User: The target is the co-chaperone DjlA N-terminal domain-containing protein from Gammaproteobacteria.

Target sequence: MLNQIKLFFTQHIALSASENTLEEKLQLATVVLFLEMMYMDDKVDPKEQEVILSLVHQNFSLTAEQATSLIELAEQQRKQATDYFQFTSLINKEYSLEQKVRLIESLWKIAFIDGVLDMNEEYLVRKIADLLHVPHTAFIMAKNRLEPAIS

Starting minibinder: SDEYERRRERIYAELARLVEEIIASPDQEAALREARRYMMENDMLHAAWQLVKELVRALRAARERAAQ

Expert: However plausible they seem, all structures and binding effects here are predictions, not measurements.

User: With the binder changes Y4->F and H46->P, does the first step retain, exceed or fall short of the starting design's binding?

Expert: It is predicted to fall far short. Originally, Y4 hydrogen-bonds to target S89, and H46 to target E36, Y39 and D42. The variant has no reliable placement. Phenylalanine lacks the hydroxyl, and proline lacks both the imidazole and the backbone NH, so either change could be responsible.

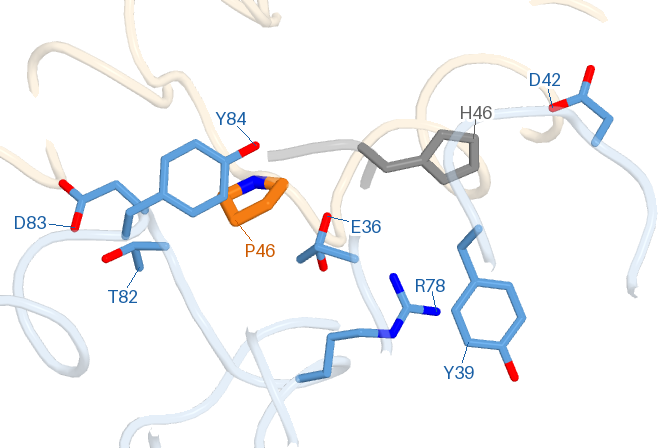
H46->P near target E36, Y39 and D42, with the old side chain gray, the new one orange and target residues blue. Here and below, any dashes link polar atoms that lie close in one sampled model; only those that persist from model to model count as bonds in the text.

User: True or false: with Y12->F, the binder no longer binds as well as the incumbent, the best design so far.

Expert: False; predicted binding is about the same, so the start remains the incumbent. Both rings lie against target I5, K6, F9 and T82, suggesting that the hydroxyl adds little.

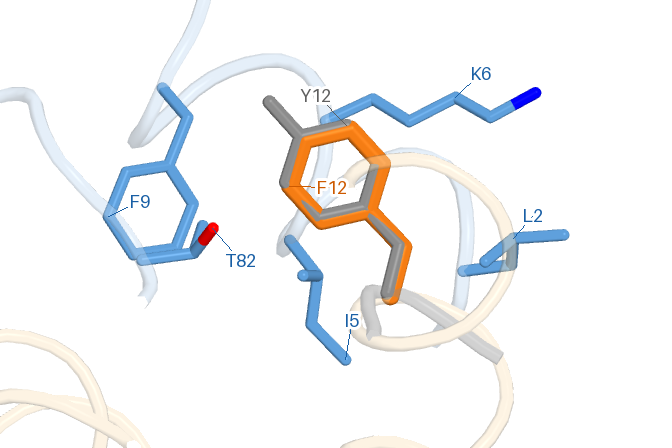
Y12->F beside target I5, K6, F9 and T82.

User: Is A16->L with R36->L favorable for binding?

Expert: No, it is predicted to be very unfavorable. In the incumbent, A16 touches target M1 and R36 hydrogen-bonds to the backbone of target M40. No convincing complex emerges for the variant, perhaps because L16 crowds the interface or L36 cannot supply that bond.

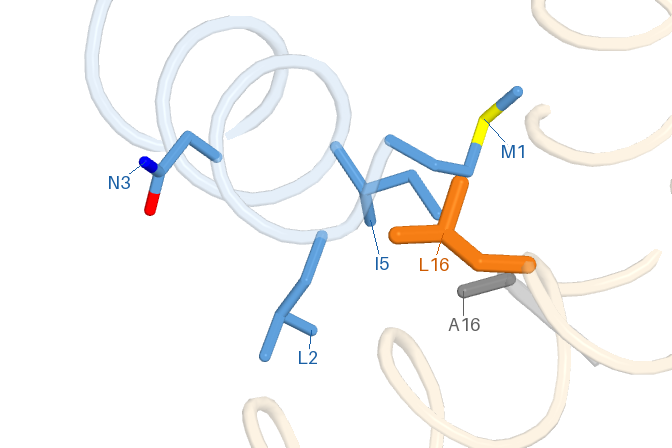
A16->L near target M1, L2 and I5, with the variant overlaid on the earlier pose.

User: If L55->S goes into the binder, is the complex more or less stable?

Expert: About equally stable, as modelled. L55 touches target M1, Q4 and I5, whereas serine meets target F8. New contacts elsewhere, including binder A47 with target E36 and R78, may offset the lost nonpolar surface.

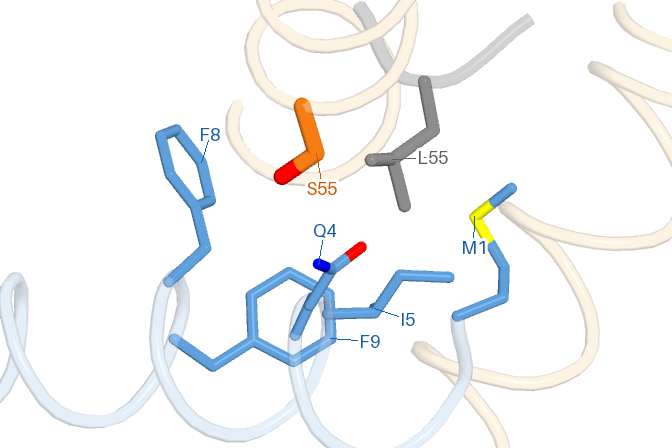
L55->S among target M1, Q4, I5 and F8.

User: Does Y12->I retain, exceed or fall short of the incumbent's binding?

Expert: It far exceeds it in the predictions and becomes the incumbent. Isoleucine keeps the contact with target F9, leaves target I5, K6 and T82, and reaches target I13. The binder shifts, bringing its Y4 against target A14, L15 and S16. Since phenylalanine brings no gain, a compact aliphatic side chain may allow a fit that the rings prevent.

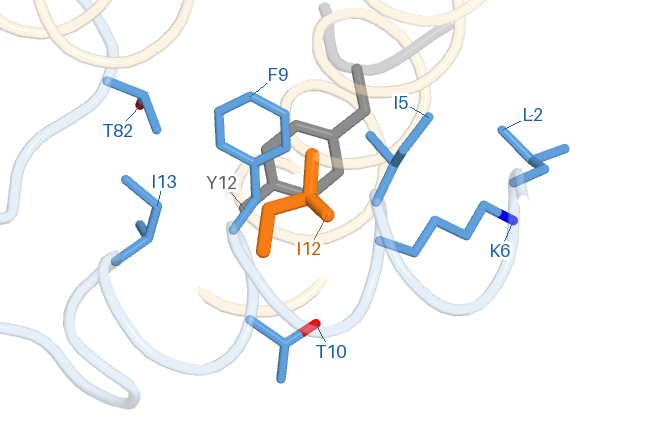
Y12->I with target I5, K6, F9, I13 and T82.

User: True or false: adding L51->E and L59->R weakens binding.

Expert: True; predicted binding is much weaker. L51 nestles against target F8, F9 and H12, while glutamate only grazes F8. Binder position 59 moves from target I5 to M1, and the binder repositions. A charge beside aromatic rings is plausibly costly, though the arginine may also contribute.

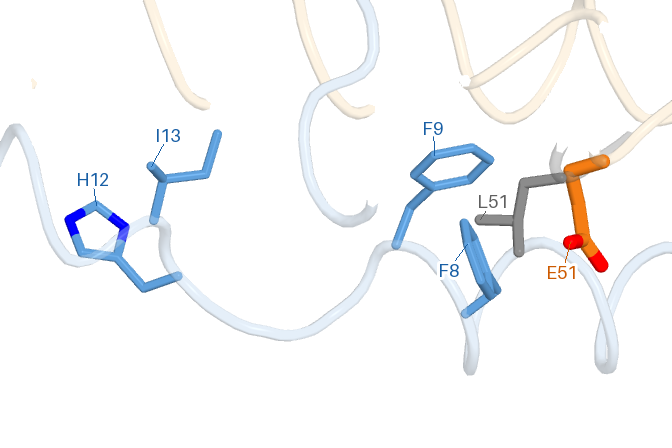
L51->E facing target F8, F9, H12 and I13.

User: Are Y4->I and L45->I favorable together?

Expert: Yes, the predictions favor them, and both carry forward. Binder position 4 leaves target A14, L15 and S16 for target F85 and Q86. Like the leucine, I45 sits among target E36, A81, T82, D83, Y84 and F87, with a backbone hydrogen bond to T82. The contacts change more at position 4, but this step cannot apportion the credit.

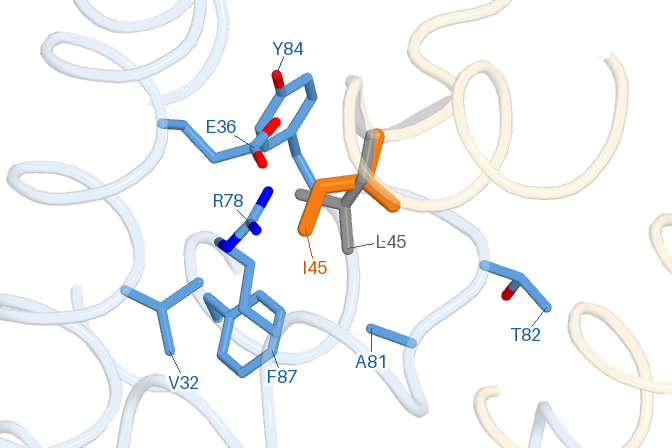
L45->I amid target E36, A81, T82, Y84 and F87.

User: Would I11->H with A47->H make the complex more or less stable?

Expert: Less stable, by prediction. H11 keeps isoleucine's contacts with target T82 and D83 and adds a hydrogen bond to T82. H47 still touches target R78 and reaches K79, but loses alanine's backbone bond to target E36. Bulk at position 47 may cost more than the new bond provides.

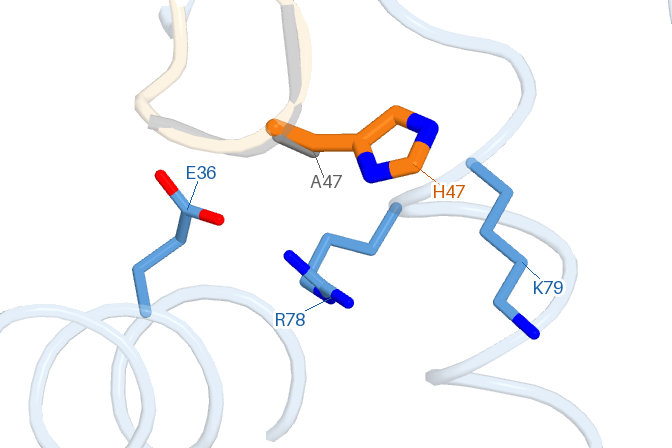
A47->H beside target E36, R78 and K79.

User: Does R7->E with A47->T match, beat or trail the incumbent?

Expert: It trails far behind in predicted binding, with no dependable docking arrangement. R7 normally forms a salt bridge with target D83, which glutamate would probably repel. Branched threonine might also disturb the backbone bond from binder position 47 to target E36.

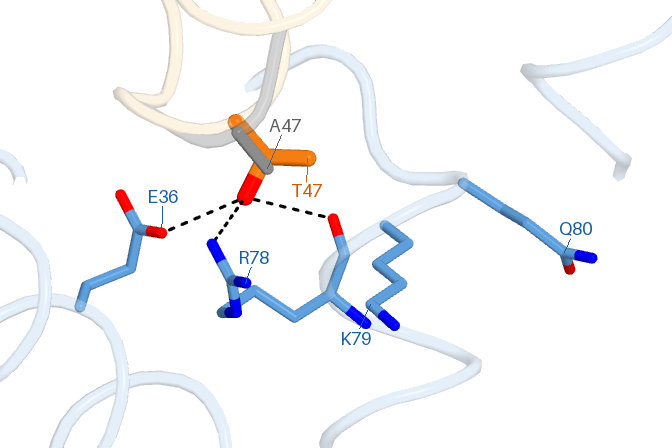
A47->T near target E36, R78, K79 and Q80.

User: True or false: with E5->Q, the binder binds less well.

Expert: False; it is expected to bind about as well, and the incumbent stays. Either side chain rests against target L15, so the charge seems unimportant here.

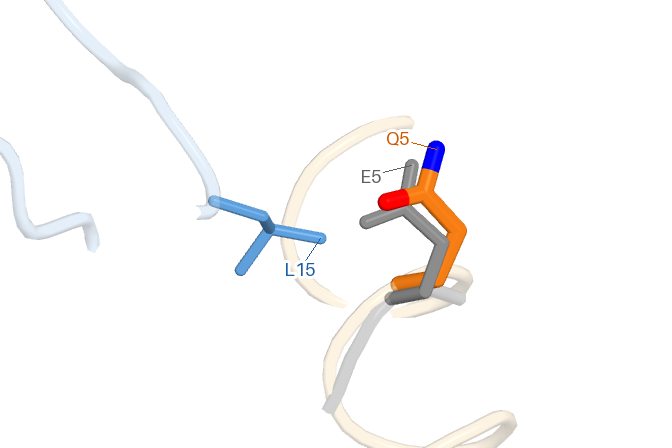
E5->Q next to target L15.

User: Is L59->F a favorable change?

Expert: It is computed to be neutral. Leucine touches target I5, and the larger ring also reaches target M1. That extra contact at the chain's tip brings no evident benefit.

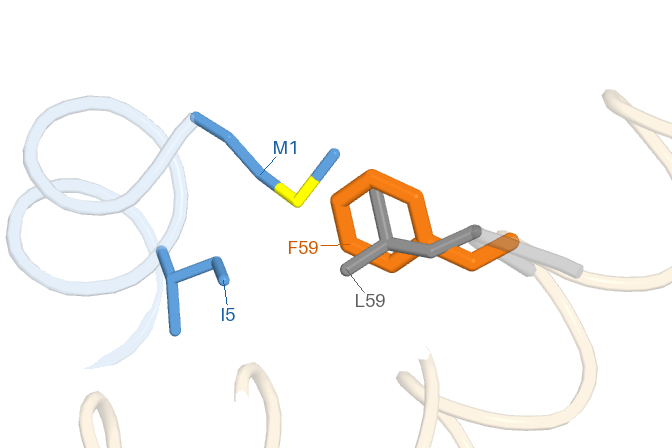
L59->F alongside target M1 and I5.

User: With I12->M and E20->D, does the complex gain or lose stability?

Expert: Neither; modelled stability is similar. M12 holds on to target F9 but not I13, and the shorter D20 loses glutamate's contact with target L2. The contacts do not explain why these losses are tolerated.

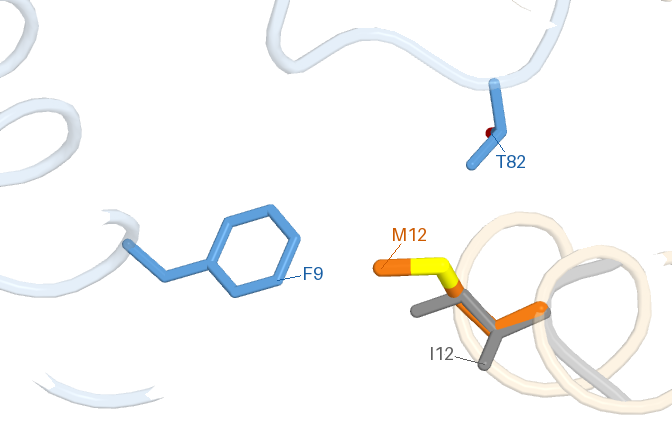
I12->M near target F9 and T82, with the old binder overlaid on the new pose.

User: Does I11->N with L15->M retain, exceed or fall short of the incumbent's binding?

Expert: It is predicted to exceed it and becomes the incumbent. Where I11 simply leans on target T82 and D83, asparagine hydrogen-bonds to both. M15 keeps leucine's contact with target F9 and extends to I13. An amide plausibly suits the polar loop, and flexible methionine the hydrophobic patch, but neither change is tested alone.

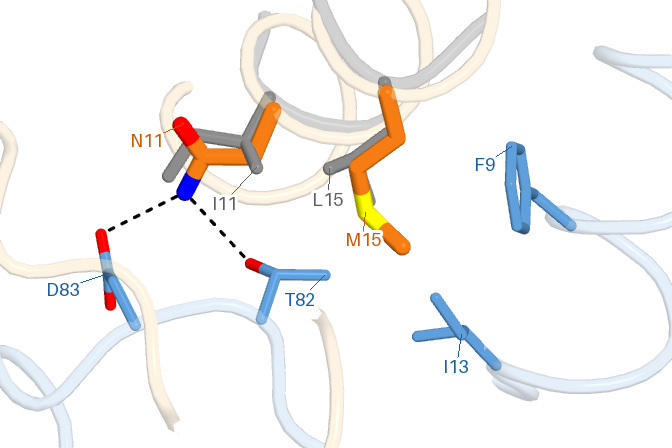
I11->N and L15->M with target F9, I13, T82 and D83.

User: True or false: R36->H with R63->M weakens binding.

Expert: True, and the predicted loss is large, leaving no trustworthy bound structure. R36 bonds to the backbone of target M40, while R63 only brushes target M1. Histidine may be too short to keep that bond, though an effect of M63 cannot be excluded.

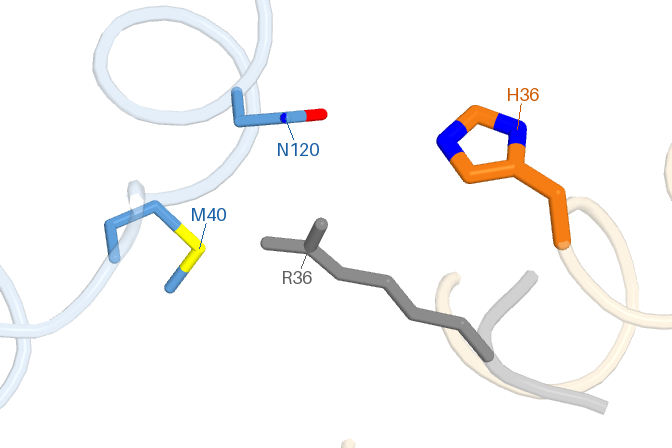
R36->H near target M40 and N120, with the variant overlaid on the earlier pose.

User: Is R17->T with D43->W favorable?

Expert: No, it is predicted to be unfavorable. Binder position 17 hardly reaches target L2 either way. W43 preserves the backbone bond to target Y84 and the contacts with target K127 and L131, but loses aspartate's salt bridge to K127, the likeliest cost.

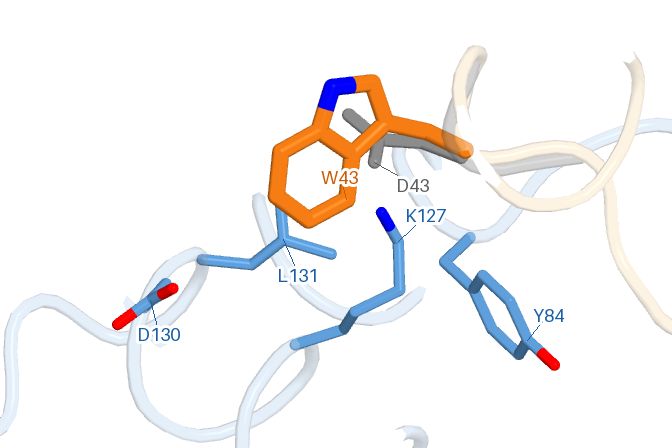
D43->W among target Y84, K127, D130 and L131.

User: If E20->D and I45->L go in, is the complex more or less stable?

Expert: About equally stable in the model. D20 loses glutamate's hydrogen bond to the backbone of target L2, while L45 keeps the same neighbors as isoleucine and the bond to target T82. That pocket appears to accept either isomer.

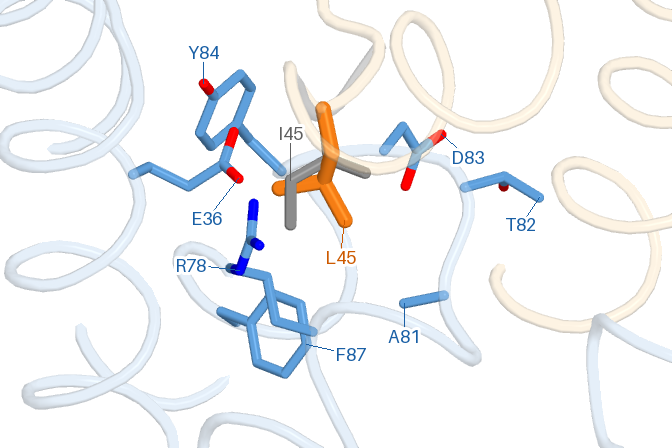
I45->L amid target E36, T82, Y84 and F87.

User: Does I4->L with A13->L match, beat or trail the incumbent?

Expert: It roughly matches it in predicted binding. L4 covers target F85 and Q86 as isoleucine does. L13 settles against target K6, which alanine scarcely reaches, without an apparent gain.

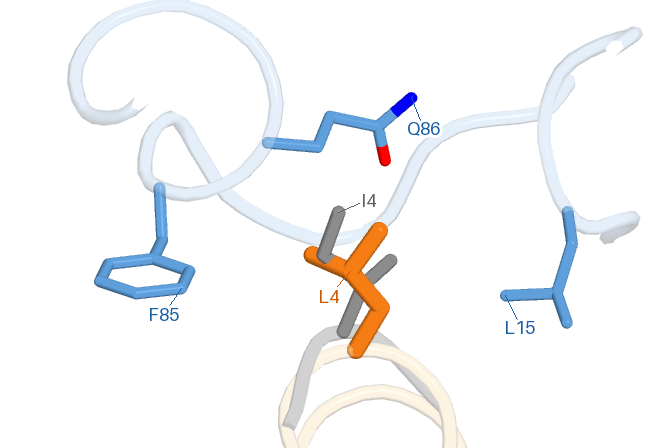
I4->L beside target L15, F85 and Q86.

User: True or false: with E20->L and E41->D, the binder no longer binds as well.

Expert: False; computed binding is about the same. L20 keeps contact with target M1 and L2, trading the hydrogen bond to L2 for contact with target I5. D41 hydrogen-bonds to target Y123, which E41 only skims. These effects may be small or may cancel.

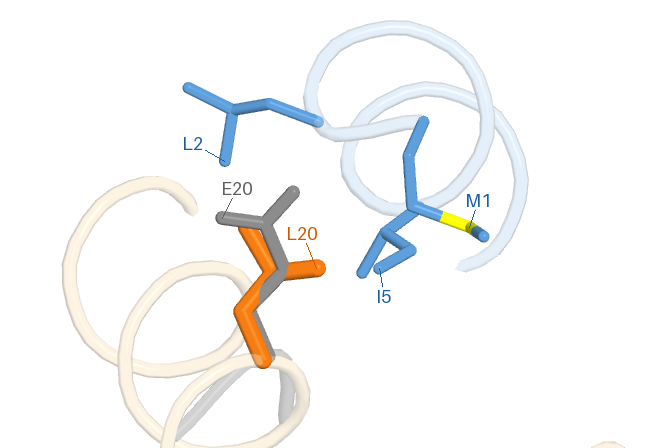
E20->L near target M1, L2 and I5.

User: Is L55->I with R63->M favorable?

Expert: No, it is predicted to be strongly unfavorable, and the variant cannot be placed with confidence. L55 lies against target I5, F8 and F9, where isoleucine's branching might fit poorly. Yet serine is tolerated there in the starting design, and R63->M also appears in another steep loss despite the arginine's marginal contact with target M1. The cause remains unresolved.

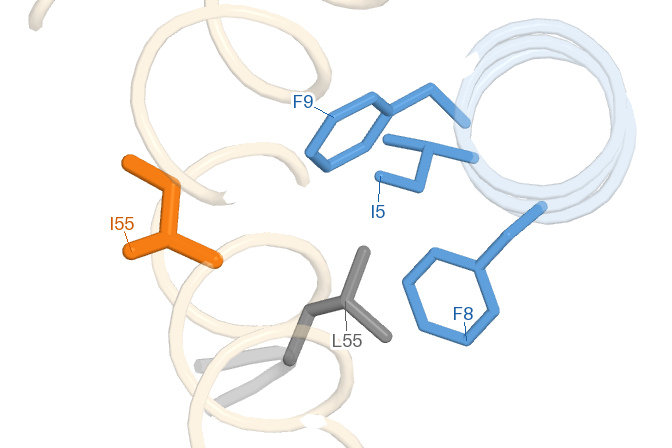
L55->I near target I5, F8 and F9, with the variant overlaid on the earlier pose.

User: Which design is best overall?

Expert: The incumbent carrying Y4->I, I11->N, Y12->I, L15->M and L45->I. It is predicted to bind far better than the start, with a confidently modelled interface.

Final sequence: SDEIERRRERNIAEMARLVEEIIASPDQEAALREARRYMMENDMIHAAWQLVKELVRALRAARERAAQ

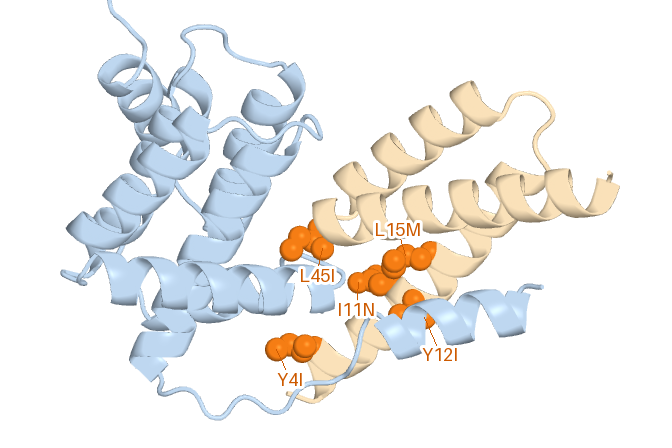
The final complex, with the target pale blue, the binder pale orange and side chains that differ from the start as orange spheres.

User: What does this target want from a binder?

Expert: The predictions favor nonpolar side chains at binder positions 12, 15 and 51, gathered around target F9 and I13. The clearest lesson is isoleucine over an aromatic ring at 12. Isoleucine or leucine suits position 4, against target F85 and Q86, and position 45, in the pocket by target Y84 and F87.

Around these, the favored design supplies polar partners: R7 for target D83, N11 for target T82 and D83, R36 for the backbone of target M40, D43 for target K127, and H46 for target Y39 and D42. Binder positions 5, 13, 20 and 41 tolerate the changes tried.

The predictions argue against a negative charge at 7 or 51, proline at 46, larger residues at 16 or 47, and replacing R36 or D43, and they suggest caution with L55->I and R63->M. All these warnings come from paired changes, so individual blame remains an inference.